# Mutational analysis of a minibinder designed against ferredoxin

The surface of ferredoxin covered by this binder consisted mostly of loops, where cysteine, valine, proline and isoleucine formed a nonpolar patch among acidic side chains. The 64-residue minibinder lay across it with two helices. All structures and binding outcomes described here were computational predictions, and none was measured.

Target sequence: MTYVVTDNCIACKYTDCVEVCPVDCFYEGENMLVIHPDECIDCGVCEPECPADAIRPDTEPDMEKWVEFNRKYSEAWPVIITKKDQLPDAEERDGEQGKLEKYFSEAPGEGG

Starting binder: GVENMSRRERVRLYLEIMLMIKIPVRAVRRAIRGMSRRERRRIMRELRRDLRELVREIKRILGL

Co-folded model of the target and the binder:
């Protein structure tokens, strides 16, 4: 069982969740974070820290696609262990529909 | 004791415990840097397995 990052993180990247992860299992893309599902210890403390409510347990309906999405990119992107400034348009993009199709970037972030 | 704590207090304590776990996890990562990639992955996989079990037990004790 794991937590996963869903599409509302895209273009927001608040990163509050990074500070509370006991095992540093967040990985950074250019405009979103993901959780490595095999490294997550299922503690759940990151979920309430996300201002965008982008972090969900894999036990919610229809989450298997997000588990695999998170696995794919956590294996490609660098680990992030420190909170960073949110993206410039985070508040405008927070809650916007269709961000996966409109804005998602496969490019890695800087990590760290 | 635990039985005298509100749910809000138990959640706060749980968060504090999880944050304290970061220290030994990072220390283990530093200590194994000189090992092979295969051995580092094995050690971390075993550590995470133990941590998942610990987390489950802490939640049970705290009623979360």
């Amino acid at each position: 069982m794991t937590y996963v990052v869903t599409d509302n993180c895209i273009a927001c990247k608040y990163t509050d969740c990074v500070e509370v992860c006991p095992v540093d299992c967040f990985y950074e893309g250019e405009n979103m974070l993901v959780i490595h599902p095999d490294e997550c210890i299922d503690c759940g403390v990151c979920e309430p820290e996300c201002p965008a409510d982008a972090i969900r347990p894999d036990t919610e309906p229809d989450m298997e696609k997000w588990v695999e999405f998170n696995r794919k990119y956590s294996e490609a992107w660098p680990v992030i262990i420190t909170k960073k400034d949110q993206l410039p348009d985070a508040e405008e993009r927070d809650g916007e529909q269709g961000k996966l199709e409109k804005y998602f970037s496969e490019a890695p972030g800087e990590g760290g | 004791g635990v039985e005298n704590m509100s749910r809000r207090e138990r959640v706060r304590l749980y968060l504090e415990i999880m944050l304290m776990i970061k220290i030994p996890v990072r220390a283990v990562r530093r200590a194994i840097r000189g090992m092979s990639r295969r051995e580092r992955r094995r050690i971390m996989r075993e550590l995470r397995r133990d941590l998942r079990e610990l987390v489950r037990e802490i939640k049970r004790i705290l009623g979360l």

Helix 1 of the binder covered target residues V20 to D24, C43 and V45, while helix 2 ran along target D38 to C43. Each variant was made from the incumbent, the best design up to that point, and ranked against it. All mutations were in the binder.

## 1. L51M/R52I

Binder L51 and R52 both rested on target I41, and R52 also hydrogen-bonded to the target backbone at D38 and C40. The variant ranked about level with the incumbent and was not kept. Both new residues touched I41, and M51 reached target V23. Added contacts, including new salt bridges elsewhere, may have offset the lost hydrogen bonds.

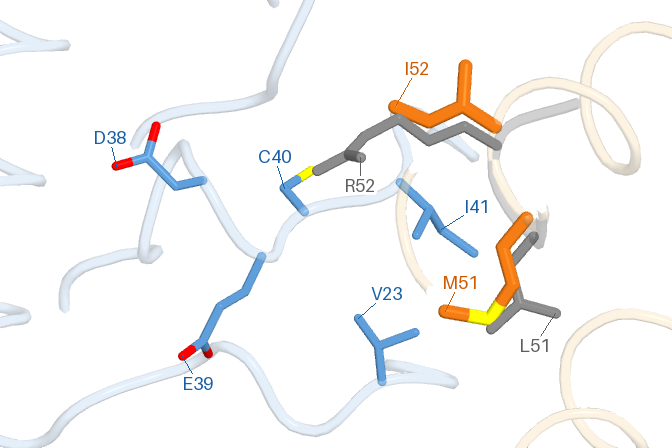
L51M/R52I beside target V23 and D38 to I41, with old side chains gray, new ones orange and target residues blue. Only one of the repeated predictions is pictured each time, with dashes for its possible hydrogen bonds; a bond that most other predictions lack is treated as absent in the text.

## 2. M18V/V55R

M18, in helix 1, lay against target C43 and V45, and V55, in helix 2, against target I41 and C43. This pair ranked far lower. The binder could not be placed reliably. Shortening one nonpolar side chain and making another long and charged could each have disturbed the fit around C43.

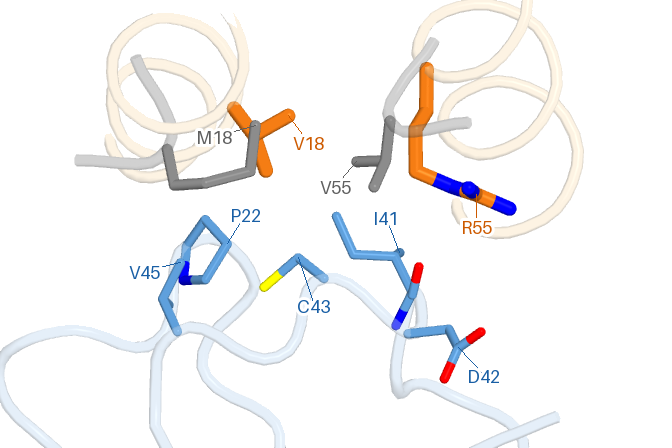
M18V/V55R with target P22, I41, D42, C43 and V45.

## 3. M35K

M35, in the binder's connecting loop, had no persistent contact with the target. Lysine left the ranking essentially unchanged, and the incumbent stayed. K35 likewise found no partner, which probably explained its lack of effect.

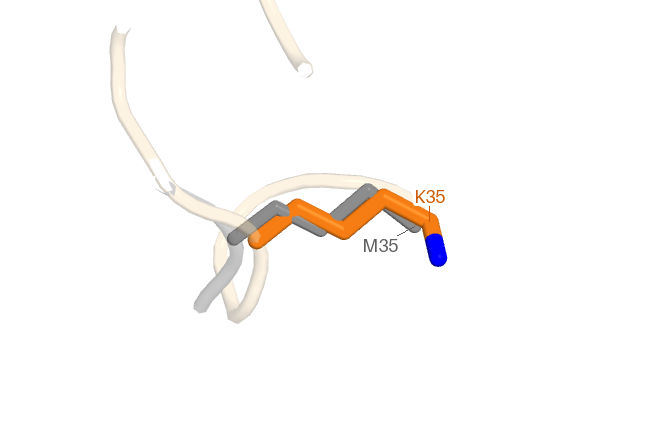
M35K, with no target residue near enough to be drawn.

## 4. M18H/L51V

Binder M18 touched target C43 and V45, and L51 touched target I41. The variant ranked lower. H18 retained the methionine's partners and added target P22, whereas V51 left I41 for target V23. A polar ring on a nonpolar patch, or reduced coverage of I41, may have been responsible.

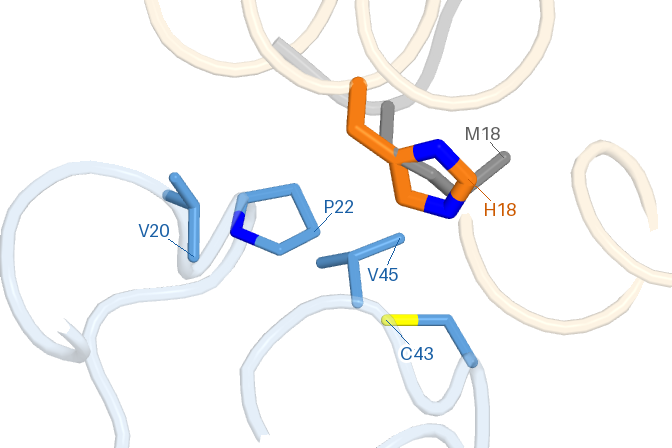
M18H with target V20, P22, C43 and V45.

## 5. R29Y

R29, in helix 1, formed a salt bridge with target D24 and a hydrogen bond to the backbone of target V23. Tyrosine here ranked lower. It lost these interactions and only grazed V23, although poor accommodation of its bulky ring may have mattered more than the loss itself.

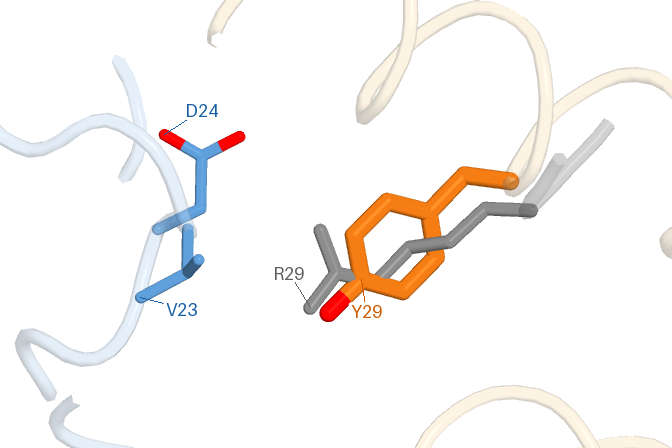
R29Y beside target V23 and D24.

## 6. M35K/R37E

Neither M35 in the loop nor R37 in helix 2 steadily touched the target. The variant ranked higher and became the incumbent. The new residues made no lasting contact either, and binder K59 ceased to rest on target C43. Because M35K alone had been neutral, the gain pointed to R37E, perhaps in concert with K35, but the contacts did not explain it.

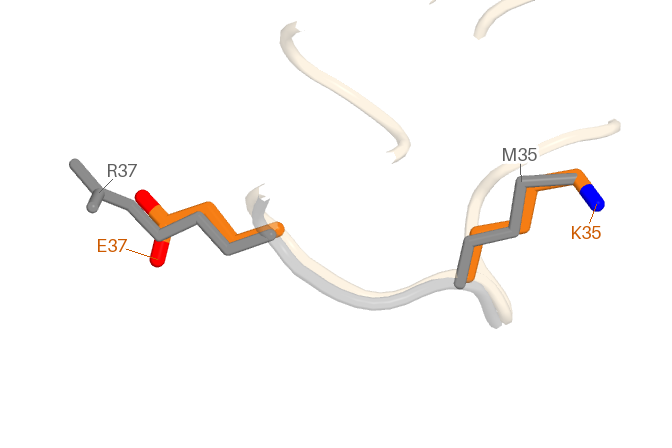
M35K/R37E, with no target residue within drawing distance.

## 7. I21P/R48M

I21, in helix 1, met target P22, while R48, in helix 2, lay along target E39 and I41. With both replaced, the design ranked far lower. No dependable binding arrangement emerged. Proline lacks the amide hydrogen that a helix requires and was a plausible cause, but removing a positive charge beside E39 could also have contributed.

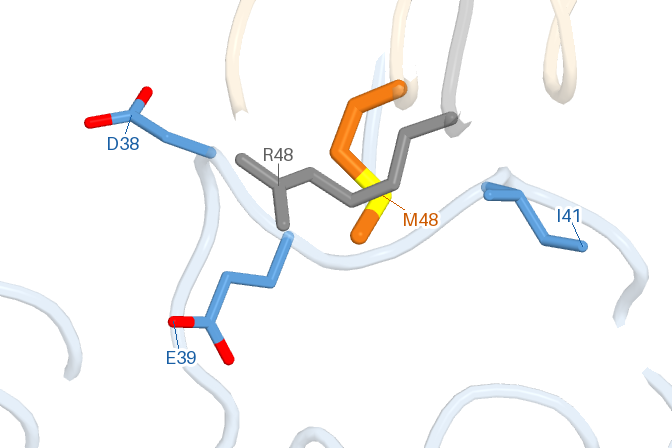
R48M with target D38, E39 and I41.

## 8. Y14N

Y14, in helix 1, leaned on target C43 and V45 and hydrogen-bonded to the C43 backbone. Asparagine ranked higher and was carried forward. N14 preserved the hydrogen bond without the ring's packing, while binder M18 reached target P22 and binder K59 gained a salt bridge with target D42. The smaller residue may have let the helices settle more favorably.

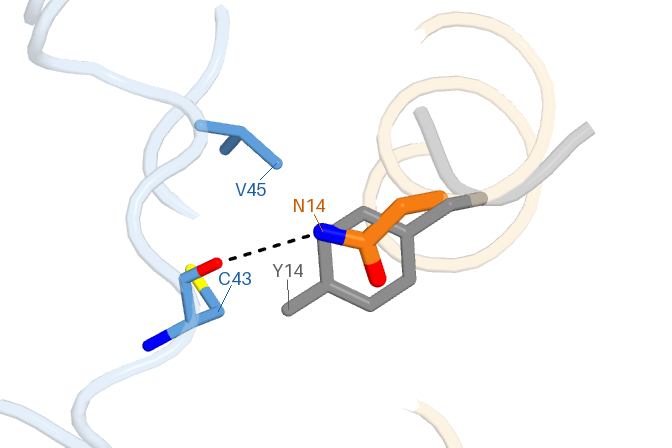
Y14N beside target C43 and V45.

## 9. L15Y/R48K

L15, in helix 1, covered target V20 and V45, and binder R48 lay on target E39 and I41. The combination ranked far lower. Y15 gave up V20 and hydrogen-bonded to target E49, while K48 formed a salt bridge with E39 and bonded to the backbone of target V23. However, binder N14 and K22 lost their bonds to target C43 and C21, suggesting that the new polar contacts came at the expense of helix 1's seating.

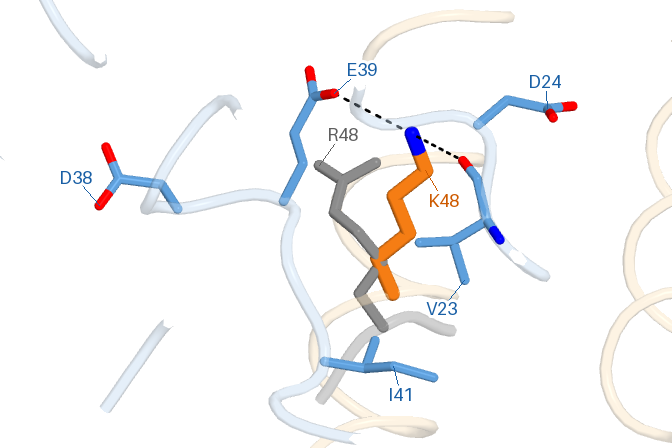
R48K with target V23, D24, D38, E39 and I41.

## 10. R26A/V55R

R26, in helix 1, paired with target D24 and bonded to the backbone of target I81; binder V55 sat on target I41 and C43. The variant ranked far below the incumbent, and its position on the target was uncertain. V55R had also been present in variant 2, suggesting that arginine suited this nonpolar site poorly, although it was never tested alone.

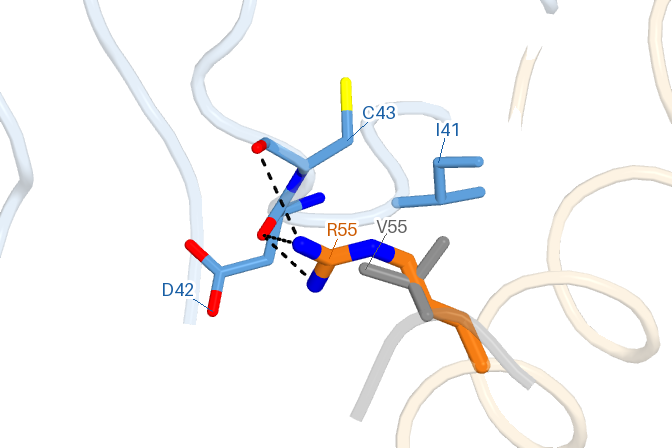
V55R beside target I41, D42 and C43.

## 11. M18V/R52L

Binder M18 now spanned target P22, C43 and V45, while R52 touched target I41 and bonded to the target backbone at D38 and C40. These mutations ranked far lower, yielding no trustworthy placement. Valine probably lacked methionine's reach, and leucine's side chain could not donate hydrogen bonds, but their effects were not separated.

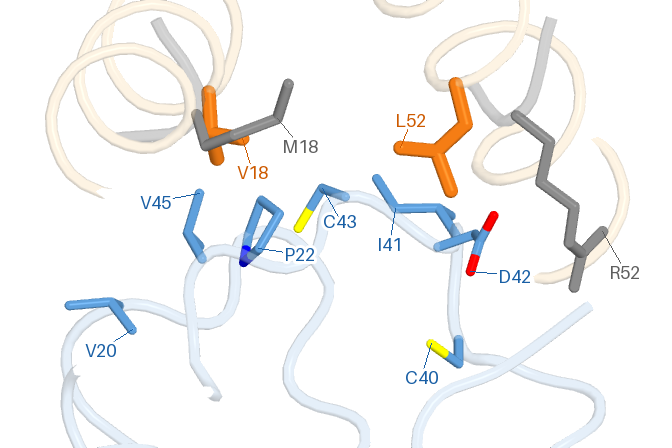
M18V/R52L superimposed on the incumbent's pose, with target V20, P22, C40 to C43 and V45.

## 12. M18Q

Here M18, which lay over target P22, C43 and V45, was mutated alone. Glutamine ranked far lower. Q18 traded that packing for a hydrogen bond to the backbone of target V20, and the binder shifted, with N14 losing its bond and L15 its nonpolar contacts. Since glutamine and methionine are similar in length, polarity was the likely cause.

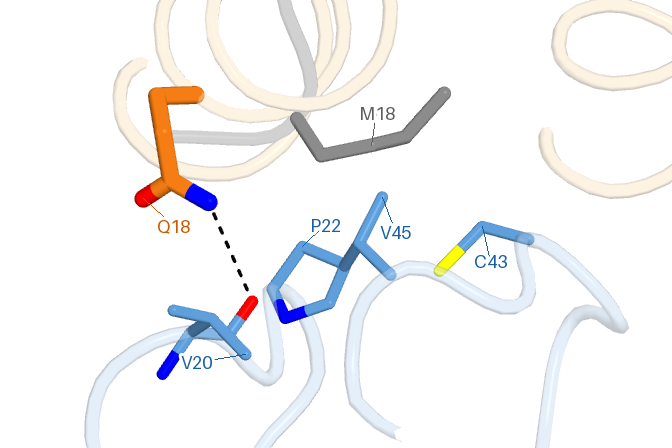
M18Q with target V20, P22, C43 and V45.

## 13. N14M/R26I

Binder N14 bonded to the backbone of target C43, and R26 engaged target D24 and I81. The ranking hardly moved, so the incumbent remained. M14 rested on target V45, and I26 had no stable partner. The new packing may have compensated, or the lost polar contacts may have contributed little.

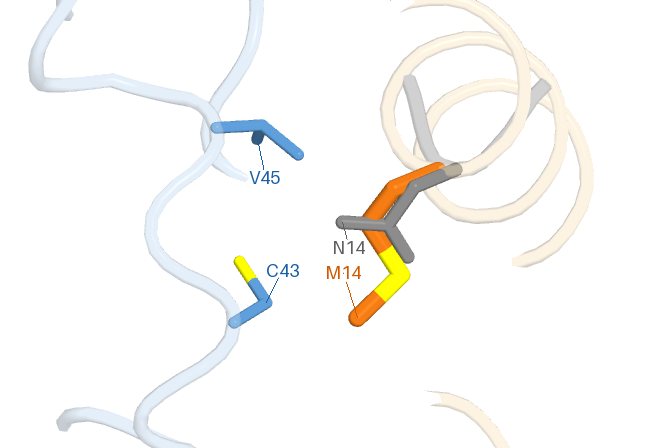
N14M beside target C43 and V45.

## 14. R52S/K59S

In helix 2, R52 touched target I41 and bonded to the target backbone at D38 and C40, while K59 engaged the backbone and carboxylate of target D42. With serines at both positions, the design ranked far lower. It had no reliable docked position, probably because short, uncharged side chains could neither reach nor complement this acidic loop.

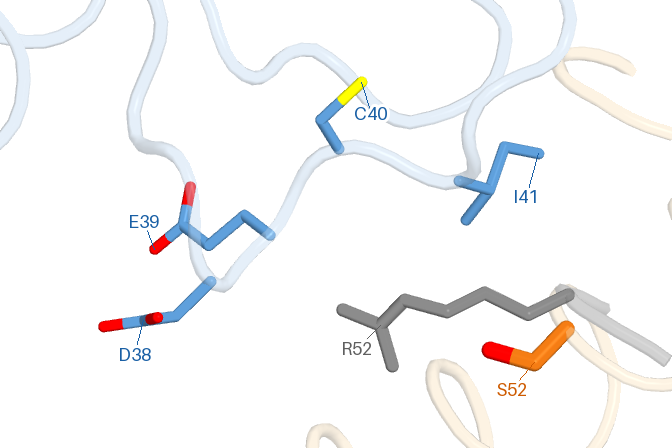
R52S superimposed on the incumbent's pose, with target D38, E39, C40 and I41.

## 15. N14H/R49E

Binder N14 hydrogen-bonded to the backbone of target C43, whereas R49, in helix 2, had no regular target contact. This variant ranked higher and replaced the incumbent. H14 kept the bond and added packing against target V45, while binder E49 found no steady partner. Histidine's dual role offered a plausible explanation, but a contribution from R49E could not be excluded.

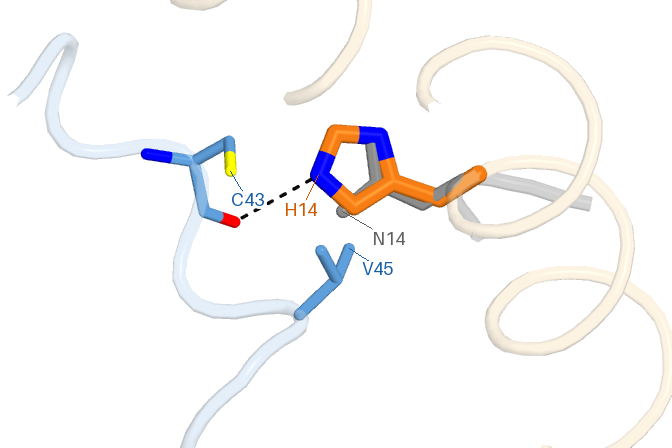
N14H beside target C43 and V45.

## 16. R29H

Binder R29 still engaged target D24 and the backbone of target V23. Histidine ranked about the same and was not adopted. H29 made no persistent contact, so arginine's interactions appeared dispensable in this background. The earlier result with tyrosine may therefore have reflected its larger ring or the different incumbent.

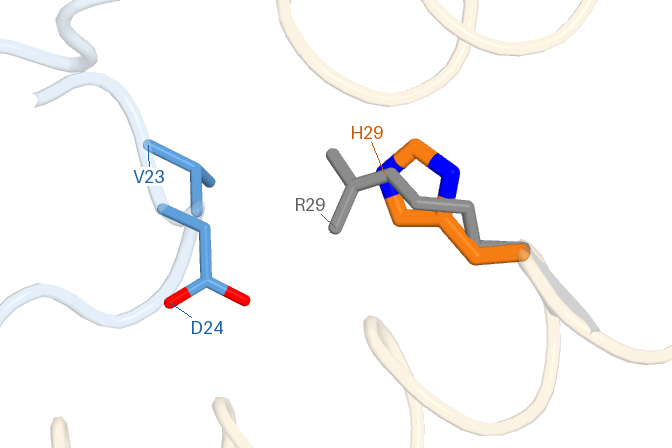
R29H beside target V23 and D24.

## 17. M18I/L19Y

Binder M18 covered target P22, C43 and V45, and its neighbor L19 touched target V20. The pair ranked far lower. Both replacements kept those partners, but binder K22 and R26 lost their salt bridges with target D24, and K22's backbone bond moved from target C21 to E19. Branching at position 18 or bulk at 19 may have displaced helix 1.

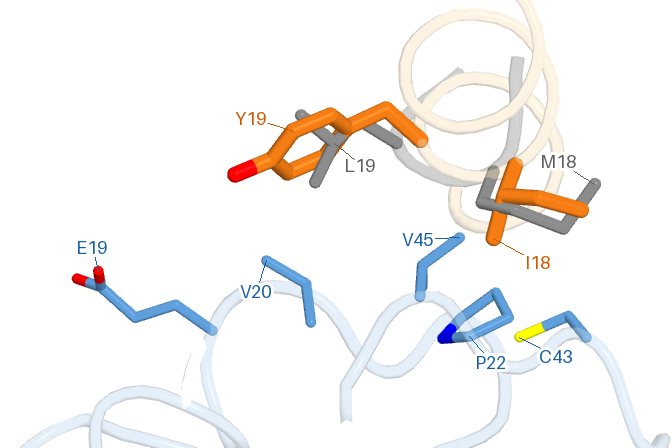
M18I/L19Y with target E19, V20, P22, C43 and V45.

## The final design and the target's preferences

The best design was variant 15, which carried Y14H/M35K/R37E/R49E relative to the starting binder. It ranked far higher than the start, and its interface was predicted with confidence.

Final binder: GVENMSRRERVRLHLEIMLMIKIPVRAVRRAIRGKSERERRRIMRELREDLRELVREIKRILGL

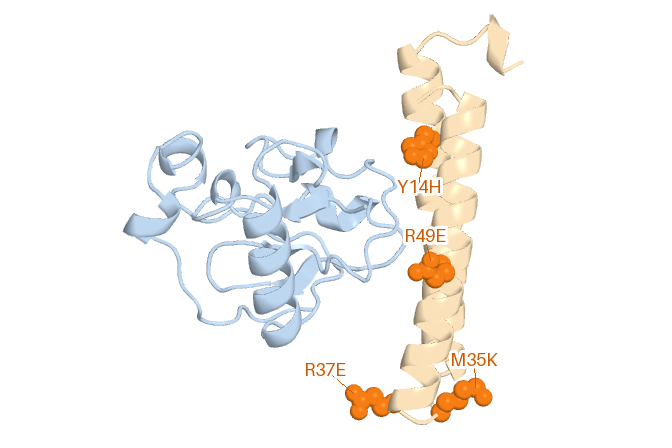
The final complex, with the target pale blue, the binder pale orange and side chains that differ from the start as orange spheres.

The predictions favored a nonpolar center, with binder L15, M18, L19 and I21 over target V20, P22, C43 and V45, and binder L51 and V55 over target I41 and C43. Methionine at 18 had the strongest support, since every variant replacing it ranked lower, although only M18Q isolated the position. At binder position 14, the predictions favored a side chain smaller than tyrosine, and both retained replacements still hydrogen-bonded to the target's C43 backbone.

Around this center, long basic side chains suited the modelled interface: binder K22 at target C21 and D24, and binder R48, R52 and K59 along target D38 to D42. Binder R26, R29 and R52 were each replaceable in some context, and glutamates at 37 and 49, outside the interface, accompanied higher rankings. The predictions disfavored a polar residue at 18 and, on the evidence of paired mutations only, proline within helix 1, tyrosine at 15 or 19, arginine at 55, and serines at both 52 and 59.